Nanobody variants against a bacterial GIY-YIG nuclease

The starting design is a 124-residue nanobody that sits against the strands and neighbouring loops of its target, a bacterial GIY-YIG nuclease family protein. All structures here are computed, and each change in binding reflects how a structure prediction model rates the interface, not a measurement.

Target sequence: MGAQAVSYQLLLQVREGLRLEIGALGPCRLPAGLYVYTGSARRGLEARIARHRRREKPRRWHIDWLTTHPAVEILAVLRSTLPECELNRATAGEIPVPGFGASDCRTGCGAHLKWIGP

Starting nanobody: EVQLVESGGGVVQPGGSLRLSCAASGFFFGFYDMEWVRQAPGKGPEWVSSINFDGSITLYADSVKGRFTISRDNSKNTLYLQMNSLRPEDTALYYCARGKSAFDEDPGNSGYYSSQGTLVTVSS

Computed backbone of the complex, before any changes:
């Protein structure tokens, strides 16, 4: 029996190139295509994932600017027993928005949002 | 197009070692479980080992436990099988297979197998 999942990834479709003001990160450009966002929750993992799927919510985390945007859709979710930063580092991709979702990262990930292709 | 290309097979004496590789392309390798399967001459396919998408869980057939080690490097889209203490009964065509997607809503093709494989012959 494996350990319980503590981390997750959202597979996101961004249907068109975006220019967004993402909180303290300021103006950001996101090319169209597929993205992977990595997050975690020690408790309430499923509630956290369910919140990401709601389009109407206050924008508090960087990811909220994406999940509330009409051109962005969550296609799928995966769950992992790995810590968030370890899971993120194991995921290949480009980083169009440095610092995204990484304010608490202590392993030098660069960002927890990766572009994985058009 | 999904492709899995195996390499590293060859002829080796009993007790020897080989390392197999499986290069993946055409899909997001790091989101899928992966497996090694072998087929000895005149026999049906036999599952050898599995590894989940992030590498945190590995499973082995009883016949290879303690001798074989499955691993993956998602940054290189490559699956590995380290085979030690090889025996004549390990002689087979070895091929990798894509297992299930780790994503809950990805209906992608699972169970894809390479058409070629890599031949391992253990003989004196």

Residues are numbered sequentially along each chain, not by an antibody scheme. In the nanobody's first binding loop, F28 rests on target L34 and I116, and F31 on V36, L78, T91 and I116. In the second, F53 lies against target L78 and S80, while D54 hydrogen-bonds to S80 and touches L82. The third loop lays A102 through E105 along the target strand running from A76 to R79. Each variant is compared with the parent, meaning the best design so far.

G30I adds a branched, nonpolar side chain to the first loop, where glycine makes no steady contact with the target. The variant outperforms the starting design in silico and becomes the parent. I30 reaches A90 on a target helix, while binder F31 loses its contact with target L78. The new hydrophobic packing probably outweighs that loss, and replacing glycine may also steady the loop.

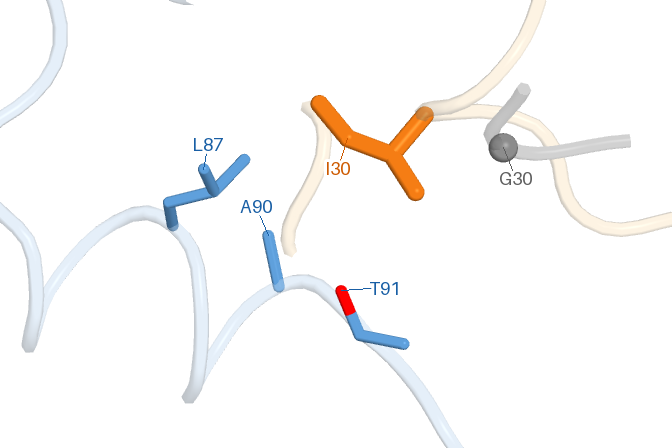
G30I near target L87, A90 and T91, with the old side chain in gray, the new one in orange and target residues in blue. Throughout, dashed lines are the polar contacts of just the one model drawn; a bond that most other predictions lack is treated as absent in the text.

F53M puts a flexible chain in place of the ring lying on target L78 and S80. It is predicted to bind far more weakly than the parent, and the model cannot place it with confidence. Methionine is also nonpolar, so this site seems to need a particular shape more than hydrophobicity alone.

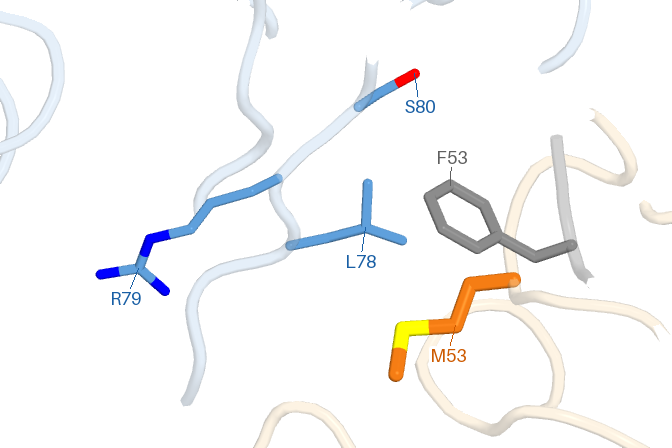
F53M beside target L78, R79 and S80.

F103Y adds a hydroxyl to the third-loop ring that nestles among target L11, A76, V77 and L78. This variant scores far below the parent. No reliable pose emerges, but a likely cause is the cost of burying a polar group in a hydrophobic patch with little room for it.

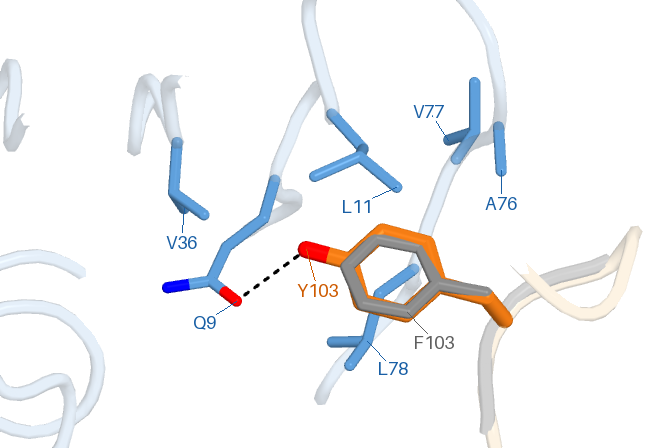
F103Y among target Q9, L11, V36, A76, V77 and L78.

F28L substitutes a smaller, aliphatic side chain for a ring that, in the current parent, touches target A92 and I116. The result is a poorer predicted binder, with an uncertain position on the target. Leucine may not cover this surface as well as a flat ring does.

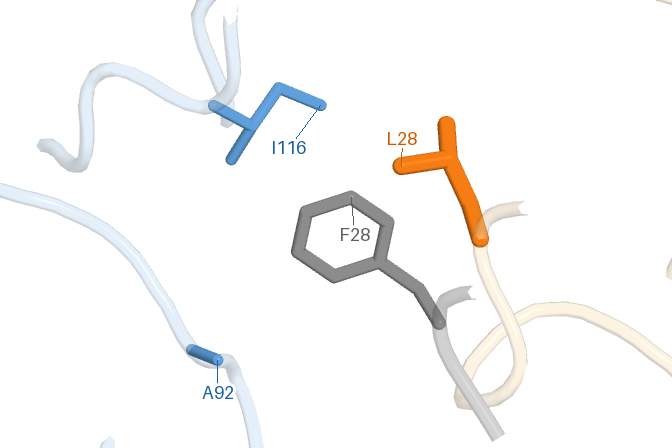
F28L next to target A92 and I116.

F28H replaces the same phenylalanine, on target A92 and I116, with a smaller, polar ring. The variant is predicted to bind more tightly, and the change joins G30I in the parent. H28 keeps both contacts and adds a hydrogen bond to the backbone of A92. Loops often leave backbone groups free for pairing, and histidine appears to satisfy one here while still packing as a ring.

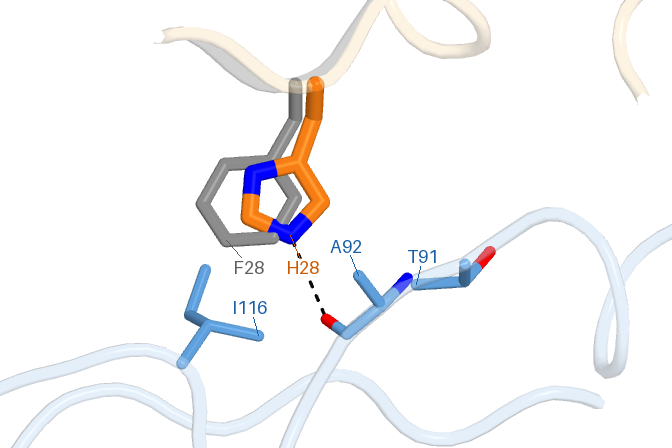
F28H with target T91, A92 and I116.

F31I exchanges another first-loop ring, whose only steady contact is now target T91, for a shorter, branched side chain. By the model, this variant is much less likely to bind, and it has no dependable pose. The T91 contact hardly explains so large a drop. The ring may also help hold its own loop in shape.

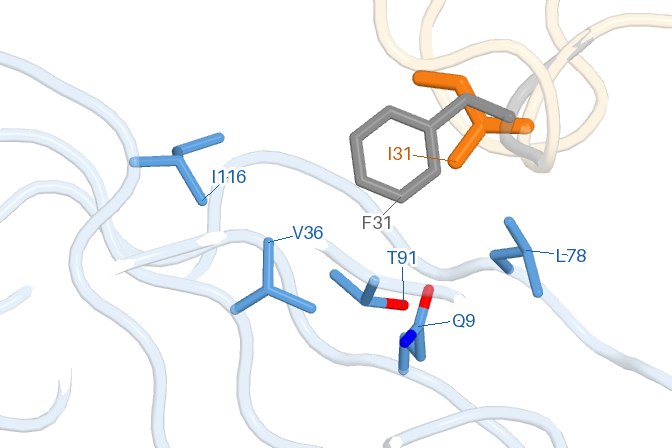
F31I overlaid on the parent's pose, near target Q9, V36, L78, T91 and I116.

F31M puts a long, unbranched side chain where that ring meets target T91. It underperforms the parent in silico by a wide margin, leaving no trustworthy contacts to inspect. Since neither isoleucine nor methionine stands in for F31, its aromatic bulk is probably what matters.

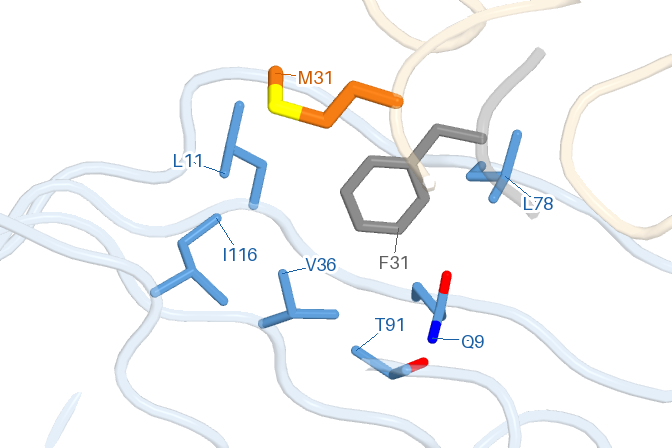
F31M near target Q9, L11, V36, L78, T91 and I116.

D104V removes a negative charge from the third loop. The aspartate forms a salt bridge with target R79, rests against V77 and hydrogen-bonds to that residue's backbone, including through its own main chain. The variant is a far poorer predicted binder, and the model settles on no clear placement. Valine could in principle keep the main-chain pairing, which points to the lost carboxylate as the cause.

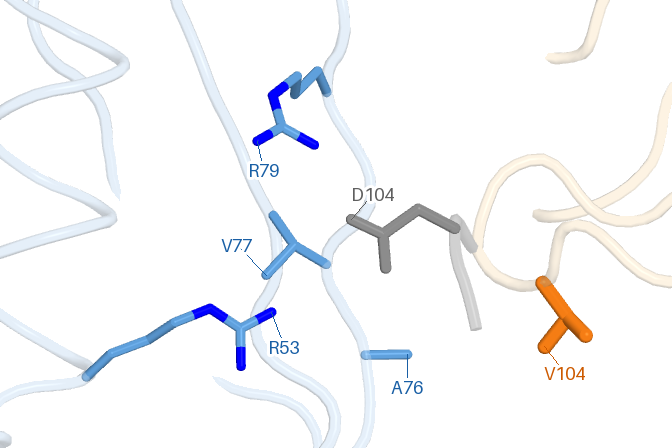
D104V overlaid on the parent's pose, with target R53, A76, V77 and R79.

F103M stays nonpolar but gives up the ring that now touches target Q9 as well as L11, A76, V77 and L78. Predicted binding is much weaker than the parent's, and the pose is uncertain. Taken with F103Y, this suggests that the patch needs a side chain that is both broad and wholly nonpolar.

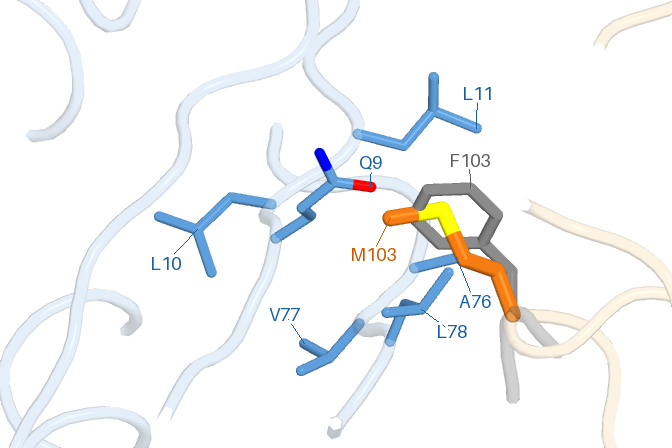
F103M overlaid on the parent's pose, among target Q9, L10, L11, A76, V77 and L78.

D104M sets a long, neutral side chain in place of the aspartate that engages target V77 and R79. It scores far below the parent and yields no convincing complex. Methionine differs from valine in reach and flexibility yet fares similarly, which strengthens the inference that charge and hydrogen bonding count here.

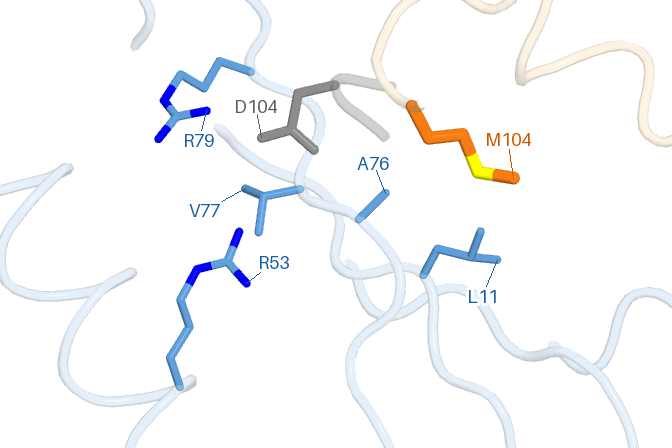
D104M with target L11, R53, A76, V77 and R79.

E105L removes the neighbouring negative charge, at a residue that leans on target A76. The variant scores about level with the parent, so E105 stays. Leucine touches A76 just as glutamate does. This contact apparently needs no charge and gains nothing from added hydrophobicity.

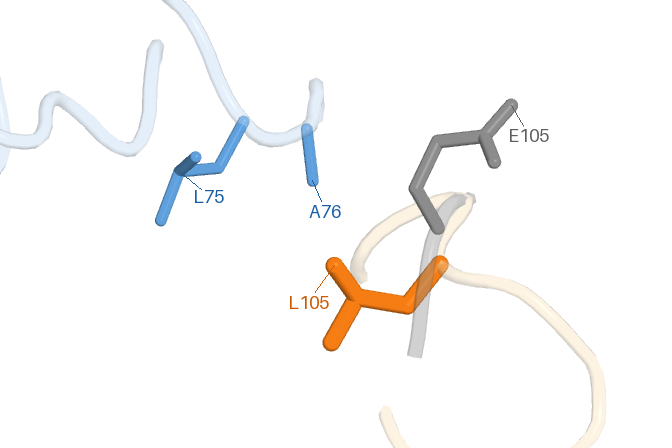
E105L beside target L75 and A76.

F53Y extends the second-loop ring on target L78 and S80 with a hydroxyl. The model finds this variant far less likely to bind and cannot position it reliably. A ring alone is evidently not enough, and tyrosine may be too long for the space against the strand.

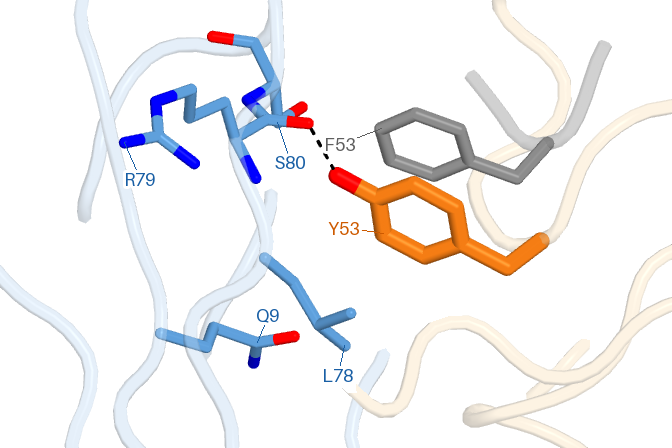
F53Y near target Q9, L78, R79 and S80.

F53H brings a compact, nitrogen-bearing ring to where phenylalanine meets target L78 and S80. It outperforms the parent in silico and is carried forward with G30I + F28H. H53 preserves the packing and gains a hydrogen bond to the backbone of target R79. Unlike tyrosine, histidine carries its polar atoms within the ring, which probably lets it reach the backbone without crowding it.

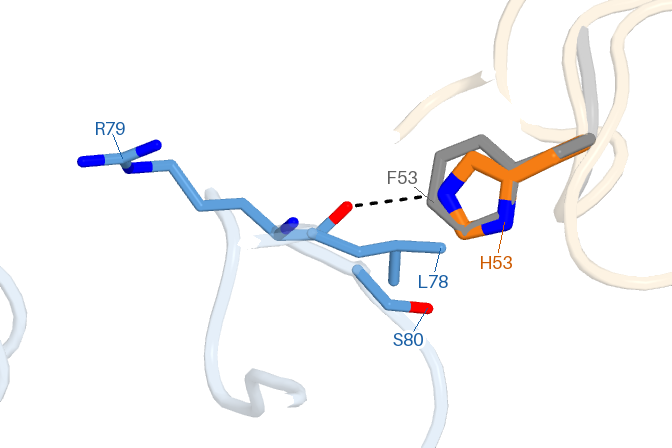
F53H against target L78, R79 and S80.

S56T adds a methyl group to a second-loop serine that touches target T81. This variant is predicted to bind more weakly, so the parent keeps serine. T56 still touches T81, but a salt bridge that the parent now makes between binder D104 and target R53 is lost. The extra bulk may shift how the nanobody sits, although the local contacts do not show how.

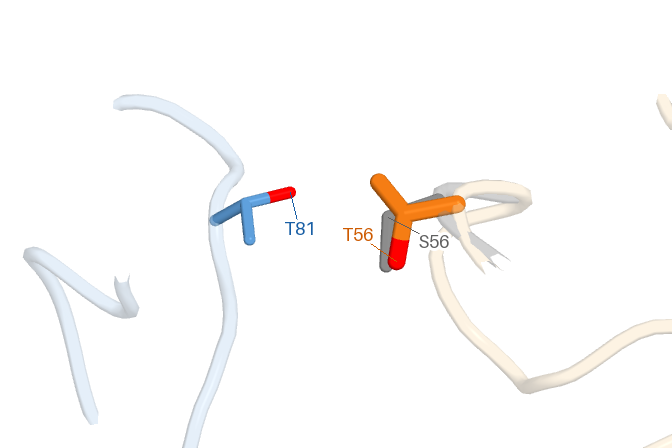
S56T next to target T81.

H53G strips away the side chain that lies on target L78 and S80 and hydrogen-bonds to the R79 backbone. The variant scores far below the parent, with no well-defined pose. Glycine probably forfeits both the packing and the hydrogen bond, and it may loosen the loop as well.

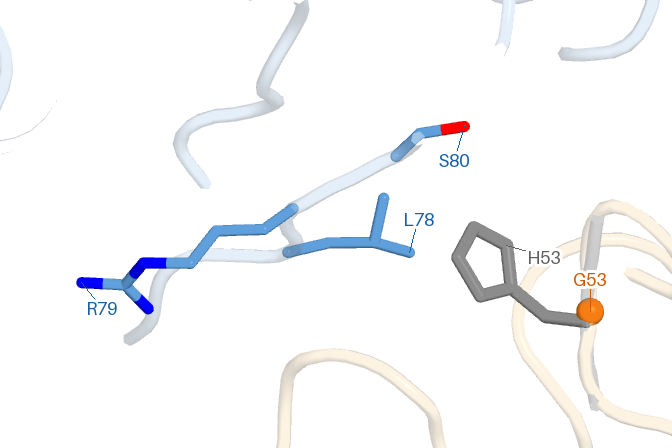
H53G overlaid on the parent's pose, beside target L78, R79 and S80.

The best design of the series is F28H + G30I + F53H. It is a far better predicted binder than the start, and its interface is modelled with confidence.

Final nanobody: EVQLVESGGGVVQPGGSLRLSCAASGFHFIFYDMEWVRQAPGKGPEWVSSINHDGSITLYADSVKGRFTISRDNSKNTLYLQMNSLRPEDTALYYCARGKSAFDEDPGNSGYYSSQGTLVTVSS

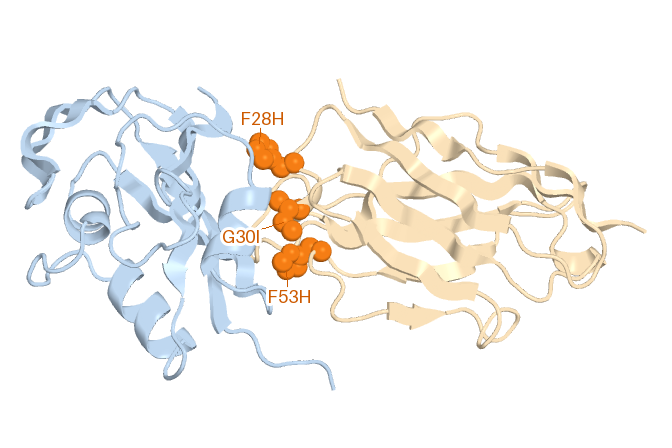
The whole final complex, with the target in pale blue, the nanobody in pale orange and the side chains that differ from the start as orange spheres.

Against this target, the predictions favor a binder anchored on the strand around V77 and L78. Binder position 103 is best as phenylalanine, covering the hydrophobic patch by target L11. Position 104 is best as aspartate, pairing with the V77 backbone and with target R53 and R79. Position 31 also favors phenylalanine, despite its sparse contacts.

Around that core, the model prefers histidine at binder positions 28 and 53, where a compact ring can both pack and hydrogen-bond to the target backbone. It prefers isoleucine to glycine at 30, against target L87 and A90. Binder D54 hydrogen-bonds to target S80 and T81, though no variant tests it, and position 105 accepts glutamate or leucine. The changes to avoid are non-aromatic replacements at 28, 31, 53 and 103, tyrosine at 53 or 103, a nonpolar residue at 104, and the added bulk of threonine at 56.